The target was the protein component of ribonuclease P from Nautiliaceae, part of the enzyme that trims precursor tRNAs. Its site was a lysine-rich surface of helices and strands, dotted with aromatic and aliphatic side chains.

Target sequence: MSGLNKKEIKDVLKKGKRFYSDNFLLYYLPSDTLKVSPIVSKKISKKAVIRNKIKRRIRYIAYNLLSNGGFAIVAKKDISEYDFEKLYEEFKKLATKIN

The starting binder was an antibody Fv: VH: QVQLVQSGAEVKKPGSSVKVSCKASGGNIGNFELSWVRQAPGQGLEWMGWISVFIDLTNYAQKFQGRVIITADESSNTAYMELNSLKSEDTAVYYCAKHKLVFVSESSGQVFSILDIWGQGTMVTVSS VL: DIVLTQTPLSLPVSLGDQASISCRSSQSNVFFEGGAGLHWYLQKPGQSPKLLIYKASSRFSGVPDRFSGSGSGTDFTLKISRVEAEDLGVYFCSQQENNSLYTFGAGTKLELK

Here is the predicted structure of the unmutated complex.
């Protein structure tokens, strides 16, 4: 399973339901598969290594906690060094609100 | 406190273009979502389009698709709306307006947006 | 696309009157339950629009309690219990169809008889 393609990302961002938490802004459209695309702006970090670390943390958490759907997940802060367990629990609470 | 200050009034000929600026203060435009809304004399509000500067995404009303370009320049903290191929019916006041996210409910987690801060408007007159 | 129809287009009143303005959408908003995408703005003469009511019935900060909003589905109403001079102007309903698409009604002008 791959992430969303460019057209799918635009559709999810424009038309997907939008959910908010301290560290995440999550966009959701219903789908019969699970596709996740993390979005990390250069404003969060100019260093690609840090942005890629944030994307990996988001993918791991999302694929463990989300049911089928197309998801674009925007990092609101540099969470590369945040407590992973706390991020996981935050996202878990967010995930229960999507349905 | 966020404020939006727009460029001054313009008089244009049919077939030309106009580019209206919207300078933000009290906030970083890179974190904003903005809409452009126009109002012809004696008429209602007409939504033209939207930009999310943070995720670099735009969407335009079908009526303006192909004629409007909405951009932002983070270095000057300014958004722009360019309307091409002007006609007399494009004579209007043009507003920029900032979105603010609001929860649908405490338990929902879902958000929507409202237009909470508006620029002062820019009169564009298109006359032959 | 959602079309918003406001009635009346012009509402002459005397100060102290009750006023009622209707906004009907062409279809229910499945994106935002319970009218969450439906908002009301007031534009006073010579001014930019200002938010009055959001998500059908919530008053924005600083809005007097003589303003109330109601409705769901496709039918929404804005009421003013006792019209004051500062309430004169044009009232617009607005629907957020999704994250990146807005629609406005044609407006209702509240004016003195």
């Amino acid at each position: 399973m791959s992430g969303l393609n460019k057209k799918e990302i635009k559709d999810v961002l424009k038309k997907g339901k939008r959910f908010y938490s301290d560290n995440f802004l999550l966009y959701y459209l219903p789908s019969d598969t699970l596709k996740v695309s993390p979005i990390v702006s250069k404003k969060i970090s100019k260093k690609a290594v840090i942005r890629n670390k944030i994307k990996r943390r988001i993918r791991y958490i999302a694929y463990n906690l989300l049911s089928n759907g197309g998801f674009a997940i925007v990092a609101k802060k540099d969470i590369s060094e945040y407590d992973f367990e706390k991020l996981y629990e935050e996202f878990k609470k967010l995930a229960t609100k999507i349905n | 406190q966020v404020q939006l200050v727009q460029s001054g009034a313009e008089v244009k000929k049919p077939g030309s273009s106009v580019k209206v600026s919207c300078k933000a203060s009290g906030g970083n435009i890179g974190n904003f979502e903005l809409s452009w809304v126009r109002q012809a004399p004696g008429q209602g509000l007409e939504w033209m389009g939207w930009i999310s500067v943070f995720i670099d995404l735009t969407n335009y009303a079908q009526k303006f698709q192909g004629r409007v370009i909405i951009t932002a320049d983070e270095s000057s903290n300014t958004a722009y709306m360019e309307l091409n191929s002007l006609k007399s019916e494009d004579t209007a006041v043009y507003y920029c307006a900032k979105h603010k996210l609001v929860f649908v409910s405490e338990s929902s987690g879902q958000v929507f947006s409202i237009l909470d801060i508006w620029g002062q408007g820019t009169m564009v007159t298109v006359s032959s | 696309d959602i079309v918003l129809t406001q009635t009346p287009l012009s509402l002459p009143v005397s100060l102290g009157d009750q006023a009622s303005i209707s906004c009907r959408s062409s279809q229910s908003n499945v994106f935002f339950e319970g009218g969450a995408g439906l908002h009301w703005y007031l534009q006073k003469p010579g001014q930019s629009p200002k938010l009055l009511i959001y998500k059908a019935s919530s008053r924005f900060s600083g809005v007097p309690d003589r303003f109330s909003g109601s409705g769901s589905g496709t039918d929404f109403t804005l009421k003013i219990s006792r019209v004051e001079a500062e309430d004169l102007g044009v009232y617009f309903c607005s629907q957020q169809e999704n994250n990146s698409l807005y629609t406005f009604g044609a407006g209702t002008k509240l004016e003195l008889k």

Every structure and outcome here was computed, so each statement about binding is a prediction from a modeled interface and not a measurement. H: and L: mark the binder's heavy and light chains, target residues have no prefix, and numbering runs sequentially along each chain. A script made each variant from the template, meaning the best design up to then.

At the start, CDR-H2 lay against K10, L13, K14 and a patch around I44 and V74. CDR-H3 paired backbones with R18 and Y20, while CDR-L3 hydrogen-bonded to L13, K14 and G16. H:E33 formed a salt bridge with R18, and framework residue H:E74 formed one with K43.

The first variant, H:S108N, H:S113E, L:V30P and L:S100Y, was predicted to destabilize the complex greatly. The glutamate gained a salt bridge with R18, and the tyrosine, replacing a serine against K14, added hydrogen bonds to Y27 and the L13 backbone. However, H:I55 lost L13, and H:L57 lost K10 and K14. The bulky ring may have crowded out CDR-H2, though no change was tested alone.

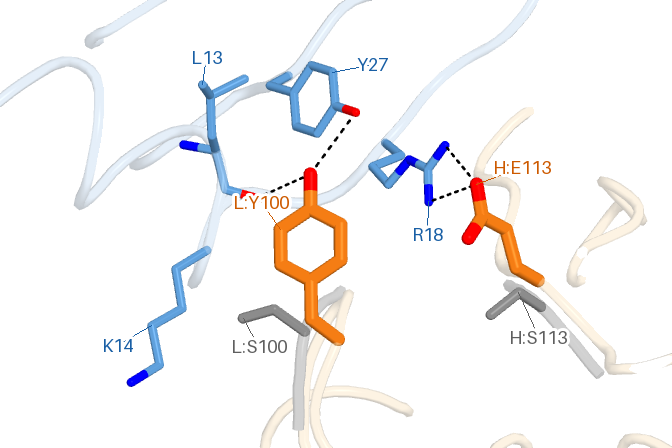
L:S100Y and H:S113E are shown near L13, K14, R18 and Y27, with old side chains gray, new ones orange and target residues blue. Each close-up shows one of several predicted models, with close polar atoms joined by dashes; the discussion ignores those that don't recur across predictions.

H:G30S, H:G109S, H:Q110E and L:S100G together ranked higher and became the template. In CDR-H1, H:S30 now rested against K43. H:S109 kept the backbone bond to Y20, and H:E110 still lay on K17 and F19, where a negative charge plausibly suited the nearby lysine. L:G100 gave up its contact with K14, but neighboring L:N99 gained a hydrogen bond to R18. The credit belonged to the set.

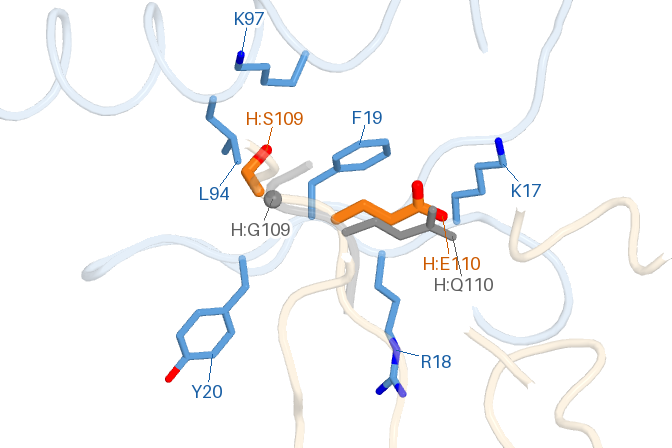
H:G109S and H:Q110E are shown with K17, R18, F19, Y20, L94 and K97.

With H:S109A and L:N99Q, the predicted stability was about the same, and the template stayed. Alanine kept the Y20 backbone bond and added packing on F19 and K97. The longer glutamine retained hydrogen bonds to G16 and R18 but lost those to the L13 and K14 backbone. Gains and losses may have canceled.

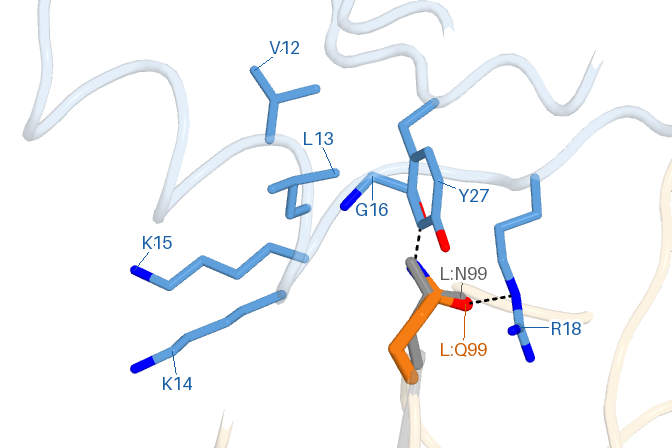
L:N99Q is shown beside the stretch from V12 to G16, plus R18 and Y27.

Next, H:L57F and H:S113T gave a predicted gain and were both carried forward. In the template, the CDR-H2 leucine had covered L13 and K14, and phenylalanine extended that to K10. A broad ring can lie across the hydrocarbon stems of lysines, which probably helped here. Position H:113 only grazed R18 before and after, although its contribution was not separated.

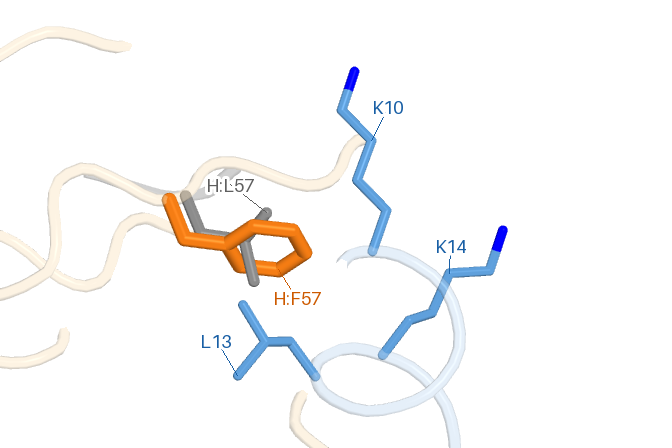
H:L57F is shown with K10, L13 and K14.

H:L101M with L:F31Y left the ranking essentially unchanged, and neither was kept. The flexible methionine in CDR-H3 reached L25 as well as Y20, which leucine already touched. In CDR-L1, the ring went from brushing K15 and K17 to brushing only K17. The extra hydrophobic reach brought no net benefit in this pairing.

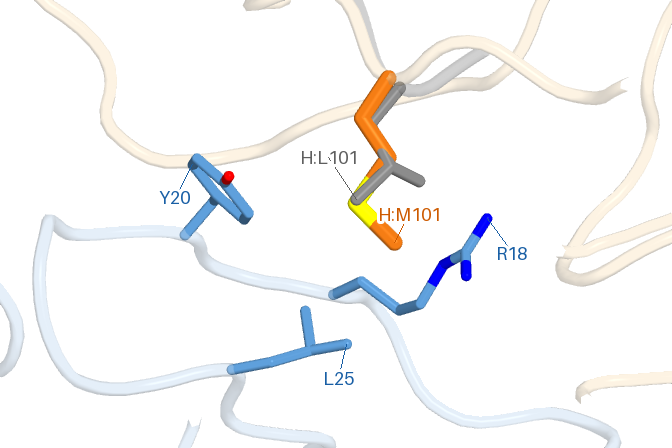
H:L101M is shown with R18, Y20 and L25.

The combination of H:F103Y, H:S108L, L:N98D and L:N99S ranked lower. H:Y103 and L:D98 kept their predecessors' contacts with Y20 and K15, while H:L108 lost a faint one with K97. The clearest difference was at L:99, where serine still bonded to the L13 and K14 backbone but lost G16, Y27 and the hydrogen bond to R18. It was probably too short to replace the amide's network.

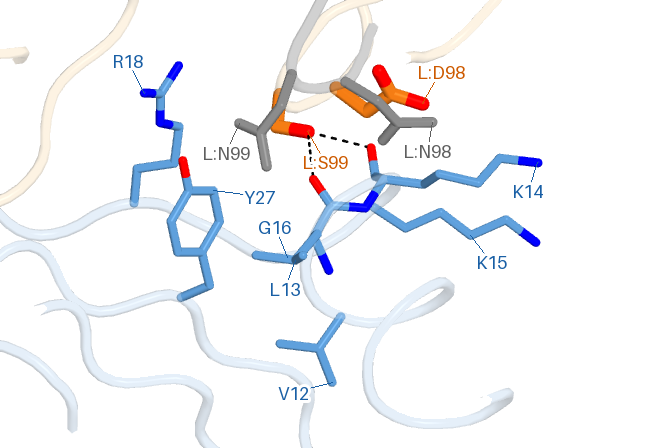
L:N99S and L:N98D are shown with V12 through G16, R18 and Y27.

H:L34F and H:S52D were predicted to stabilize the complex, and the template took on both. Neither original residue had a steady target contact. Afterward, H:F34 still had none, H:D52 only skimmed Y27, and L:N98 picked up packing on K14. These contacts explained little. Better support for the loops, or added negative charge near a basic surface, remained possibilities.

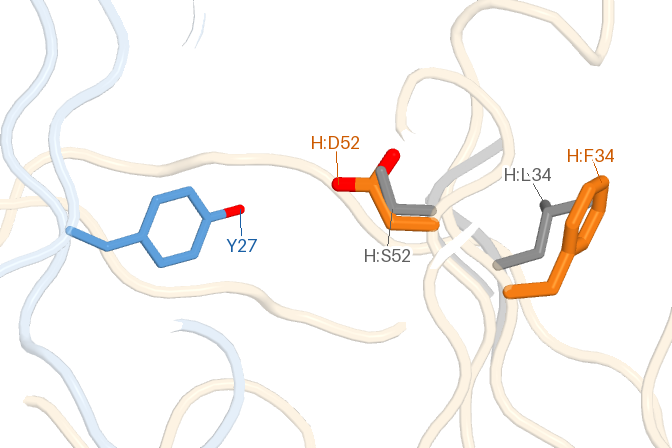
H:S52D and H:L34F are shown with Y27.

For H:E33D, H:I55M, H:F57Y and H:E110S, the result was a large predicted loss. The model could not place this binder reliably, so its new contacts were unknown. The changes shortened the salt-bridge partner of R18, removed an acid beside K17, and altered two hydrophobic residues that had covered K10, L13, K14, I39 and V74. Any of these could have mattered.

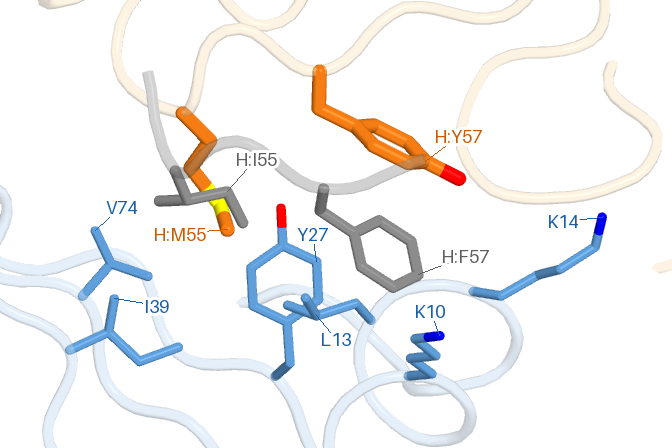
H:I55M and H:F57Y are shown with K10, L13, K14, Y27, I39 and V74.

A variant carrying H:V111R and L:N99S ranked far lower. Arginine preserved the CDR-H3 backbone bond to R18 but lost valine's packing against that residue, and it put one positive charge beside another. Serine again lost G16 and Y27. Contacts with K43, I39 and Y20 also disappeared elsewhere, suggesting that the whole fit had shifted.

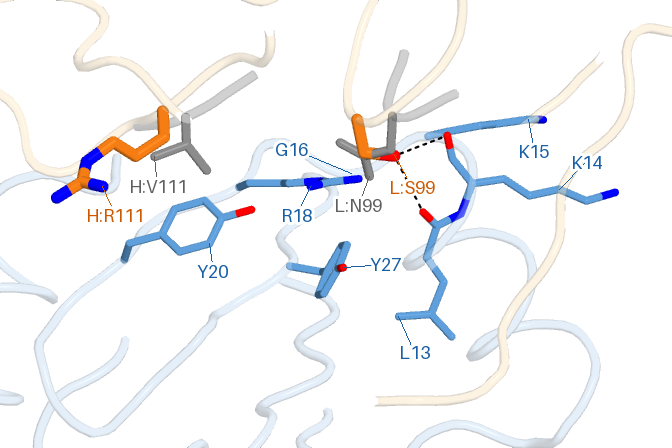
L:N99S and H:V111R are shown with L13 through G16, R18, Y20 and Y27.

Pairing H:F57V with L:N99Q was predicted to destabilize the complex severely. Valine merely grazed L13, where the ring had spanned K10, L13 and K14, and its CDR-H2 neighbors lost packing on I39 and a backbone bond to S41. Glutamine kept most of the asparagine's network. Since it had been tolerated in an earlier combination, the smaller residue at H:57 was the likelier cause.

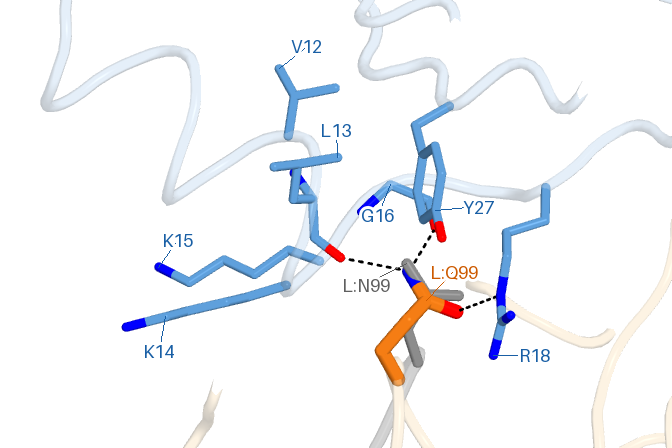
L:N99Q is shown among V12, L13, K14, K15, G16, R18 and Y27.

H:S30T, H:E33L, H:S109N and L:F31N produced a steep predicted loss. Threonine still touched K43, and H:N109 added a bond to Y20 and packing on L94 and K97. But leucine could not form the R18 salt bridge, and L:N31 lost the ring's coverage of K15, G16 and K17. L:N99 also shed its bonds to K14 and G16. Gains at the rim apparently could not offset these central losses.

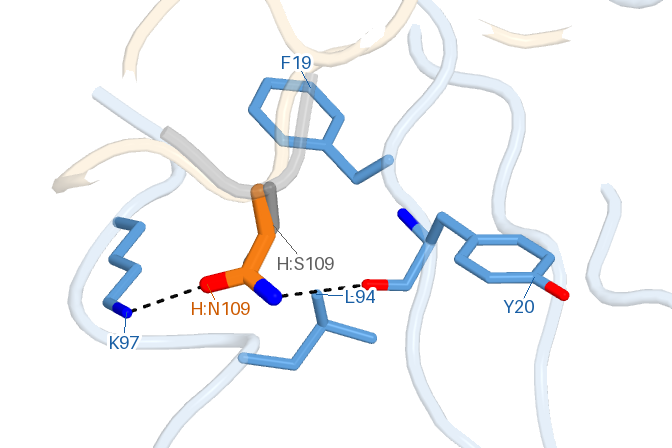
H:S109N is shown with F19, Y20, L94 and K97.

The ranking held about level with H:N59H and H:S107G, so the template was retained. Histidine lay against K14 much as asparagine had. At the CDR-H3 tip, glycine turned a glancing contact with K97 into a backbone hydrogen bond, perhaps too exposed to solvent to matter much.

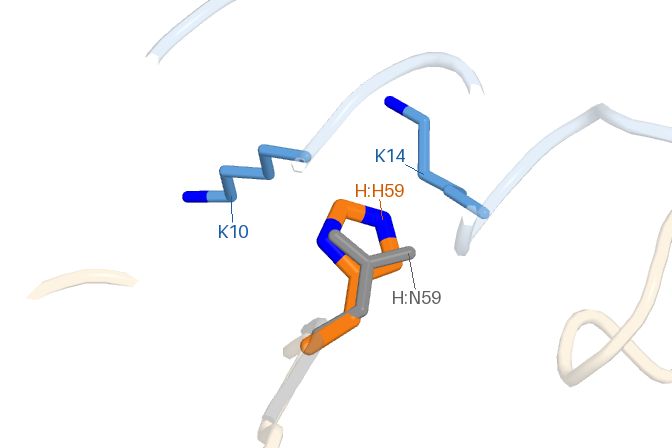
H:N59H is shown with K10 and K14.

H:T58I and H:N59F made no appreciable predicted difference and were set aside. Neither threonine nor isoleucine at H:58 held a steady target contact, and phenylalanine simply inherited the packing on K14. With H:F57 already covering that lysine, a second ring may have had little to add.

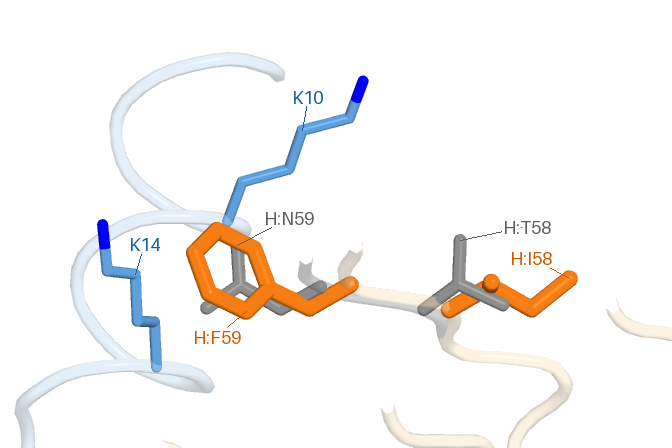
H:N59F and H:T58I are shown with K10 and K14.

H:D52E and H:V111W sent the design far down the ranking. Glutamate skimmed Y27 just as aspartate had. Tryptophan kept the backbone bond and the Y20 contact but, like arginine before it, stopped packing on R18. Contacts with K43, S41 and I39 were lost too. Both bulky replacements at H:111 came with other changes, yet their shared pattern suggested a space sized for valine.

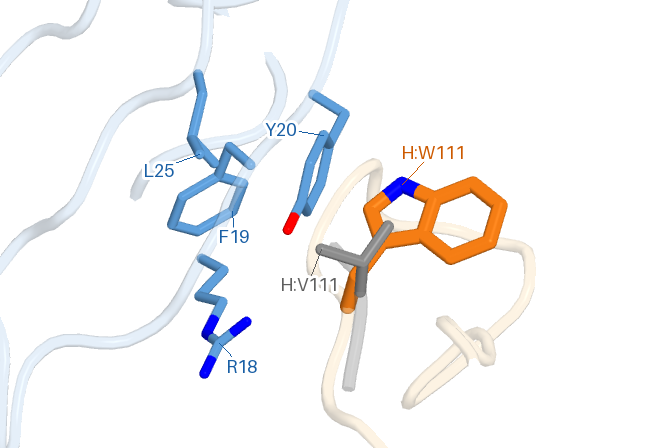
H:V111W is shown with R18, F19, Y20 and L25.

Introducing H:N59W and H:T113Y was predicted to be roughly neutral, and the template stood. Tryptophan still packed on K14 and tyrosine still only brushed R18, while L:N98 lost its K14 contact. Both positions seemed to have room for large rings without profiting from them.

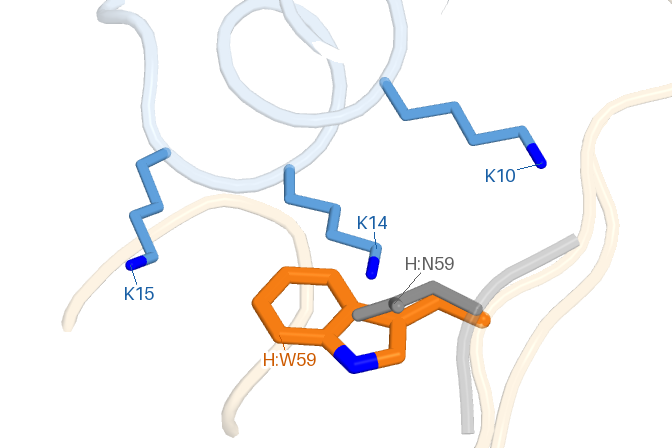
H:N59W is shown with K10, K14 and K15.

H:F57A, H:E110Q, H:T113S and L:N99I amounted to a large predicted loss. Alanine left K10 and K14 and scarcely reached L13, and H:I55 again lost I39. H:Q110 kept F19 but not K17, and H:S113 lost its faint contact with R18. Isoleucine packed on G16, R18 and Y27 but made none of the asparagine's hydrogen bonds. Hydrophobic coverage and polar anchoring went together, so the blame could not be divided.

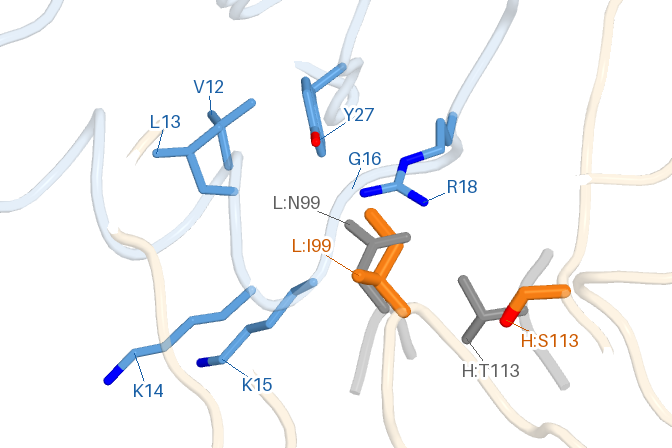
L:N99I and H:T113S are shown with V12 through G16, R18 and Y27.

The best design overall was therefore the template completed by H:L34F and H:S52D, which also carried H:G30S, H:L57F, H:G109S, H:Q110E, H:S113T and L:S100G. It ranked far higher than the start, with a confidently predicted interface.

Final sequence: VH: QVQLVQSGAEVKKPGSSVKVSCKASGGNISNFEFSWVRQAPGQGLEWMGWIDVFIDFTNYAQKFQGRVIITADESSNTAYMELNSLKSEDTAVYYCAKHKLVFVSESSSEVFTILDIWGQGTMVTVSS VL: DIVLTQTPLSLPVSLGDQASISCRSSQSNVFFEGGAGLHWYLQKPGQSPKLLIYKASSRFSGVPDRFSGSGSGTDFTLKISRVEAEDLGVYFCSQQENNGLYTFGAGTKLELK

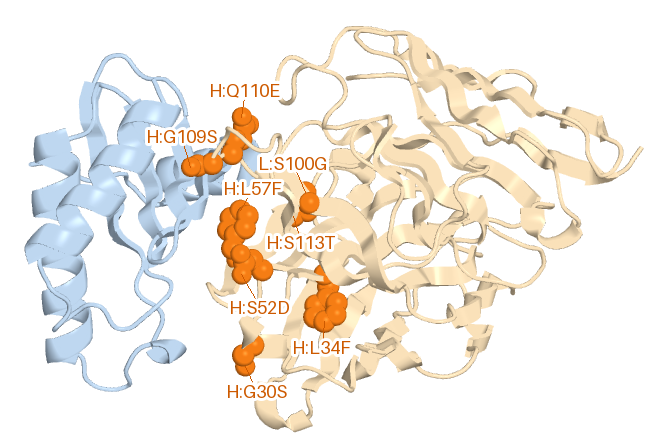
The whole final complex is shown with the target pale blue, the binder pale orange, and side chains that differ from the start as orange spheres.

For this target, the predictions favored hydrophobic coverage combined with well-placed polar anchors. In CDR-H2, that meant a broad ring at H:57 across K10, L13 and K14, with H:F54 and H:I55 covering I44, V74 and I39. In CDR-H3, it meant backbone pairing with R18 and Y20, a compact valine at H:111, and hydrophobic residues at H:101 and H:103 against Y20. The light chain supplied a ring at L:31 over K15 to K17, a small residue at L:100, and an amide at L:99, where asparagine made the fullest set of hydrogen bonds. The best design also held glutamates at H:33, H:74 and H:110, facing R18, K43 and K17, while H:59 accepted varied side chains.

Although changes always came in groups, the predictions argued against shrinking H:57, enlarging H:111, removing the amide at L:99, or disturbing the H:E33 salt bridge. New contacts were not favored when they came at the cost of that core.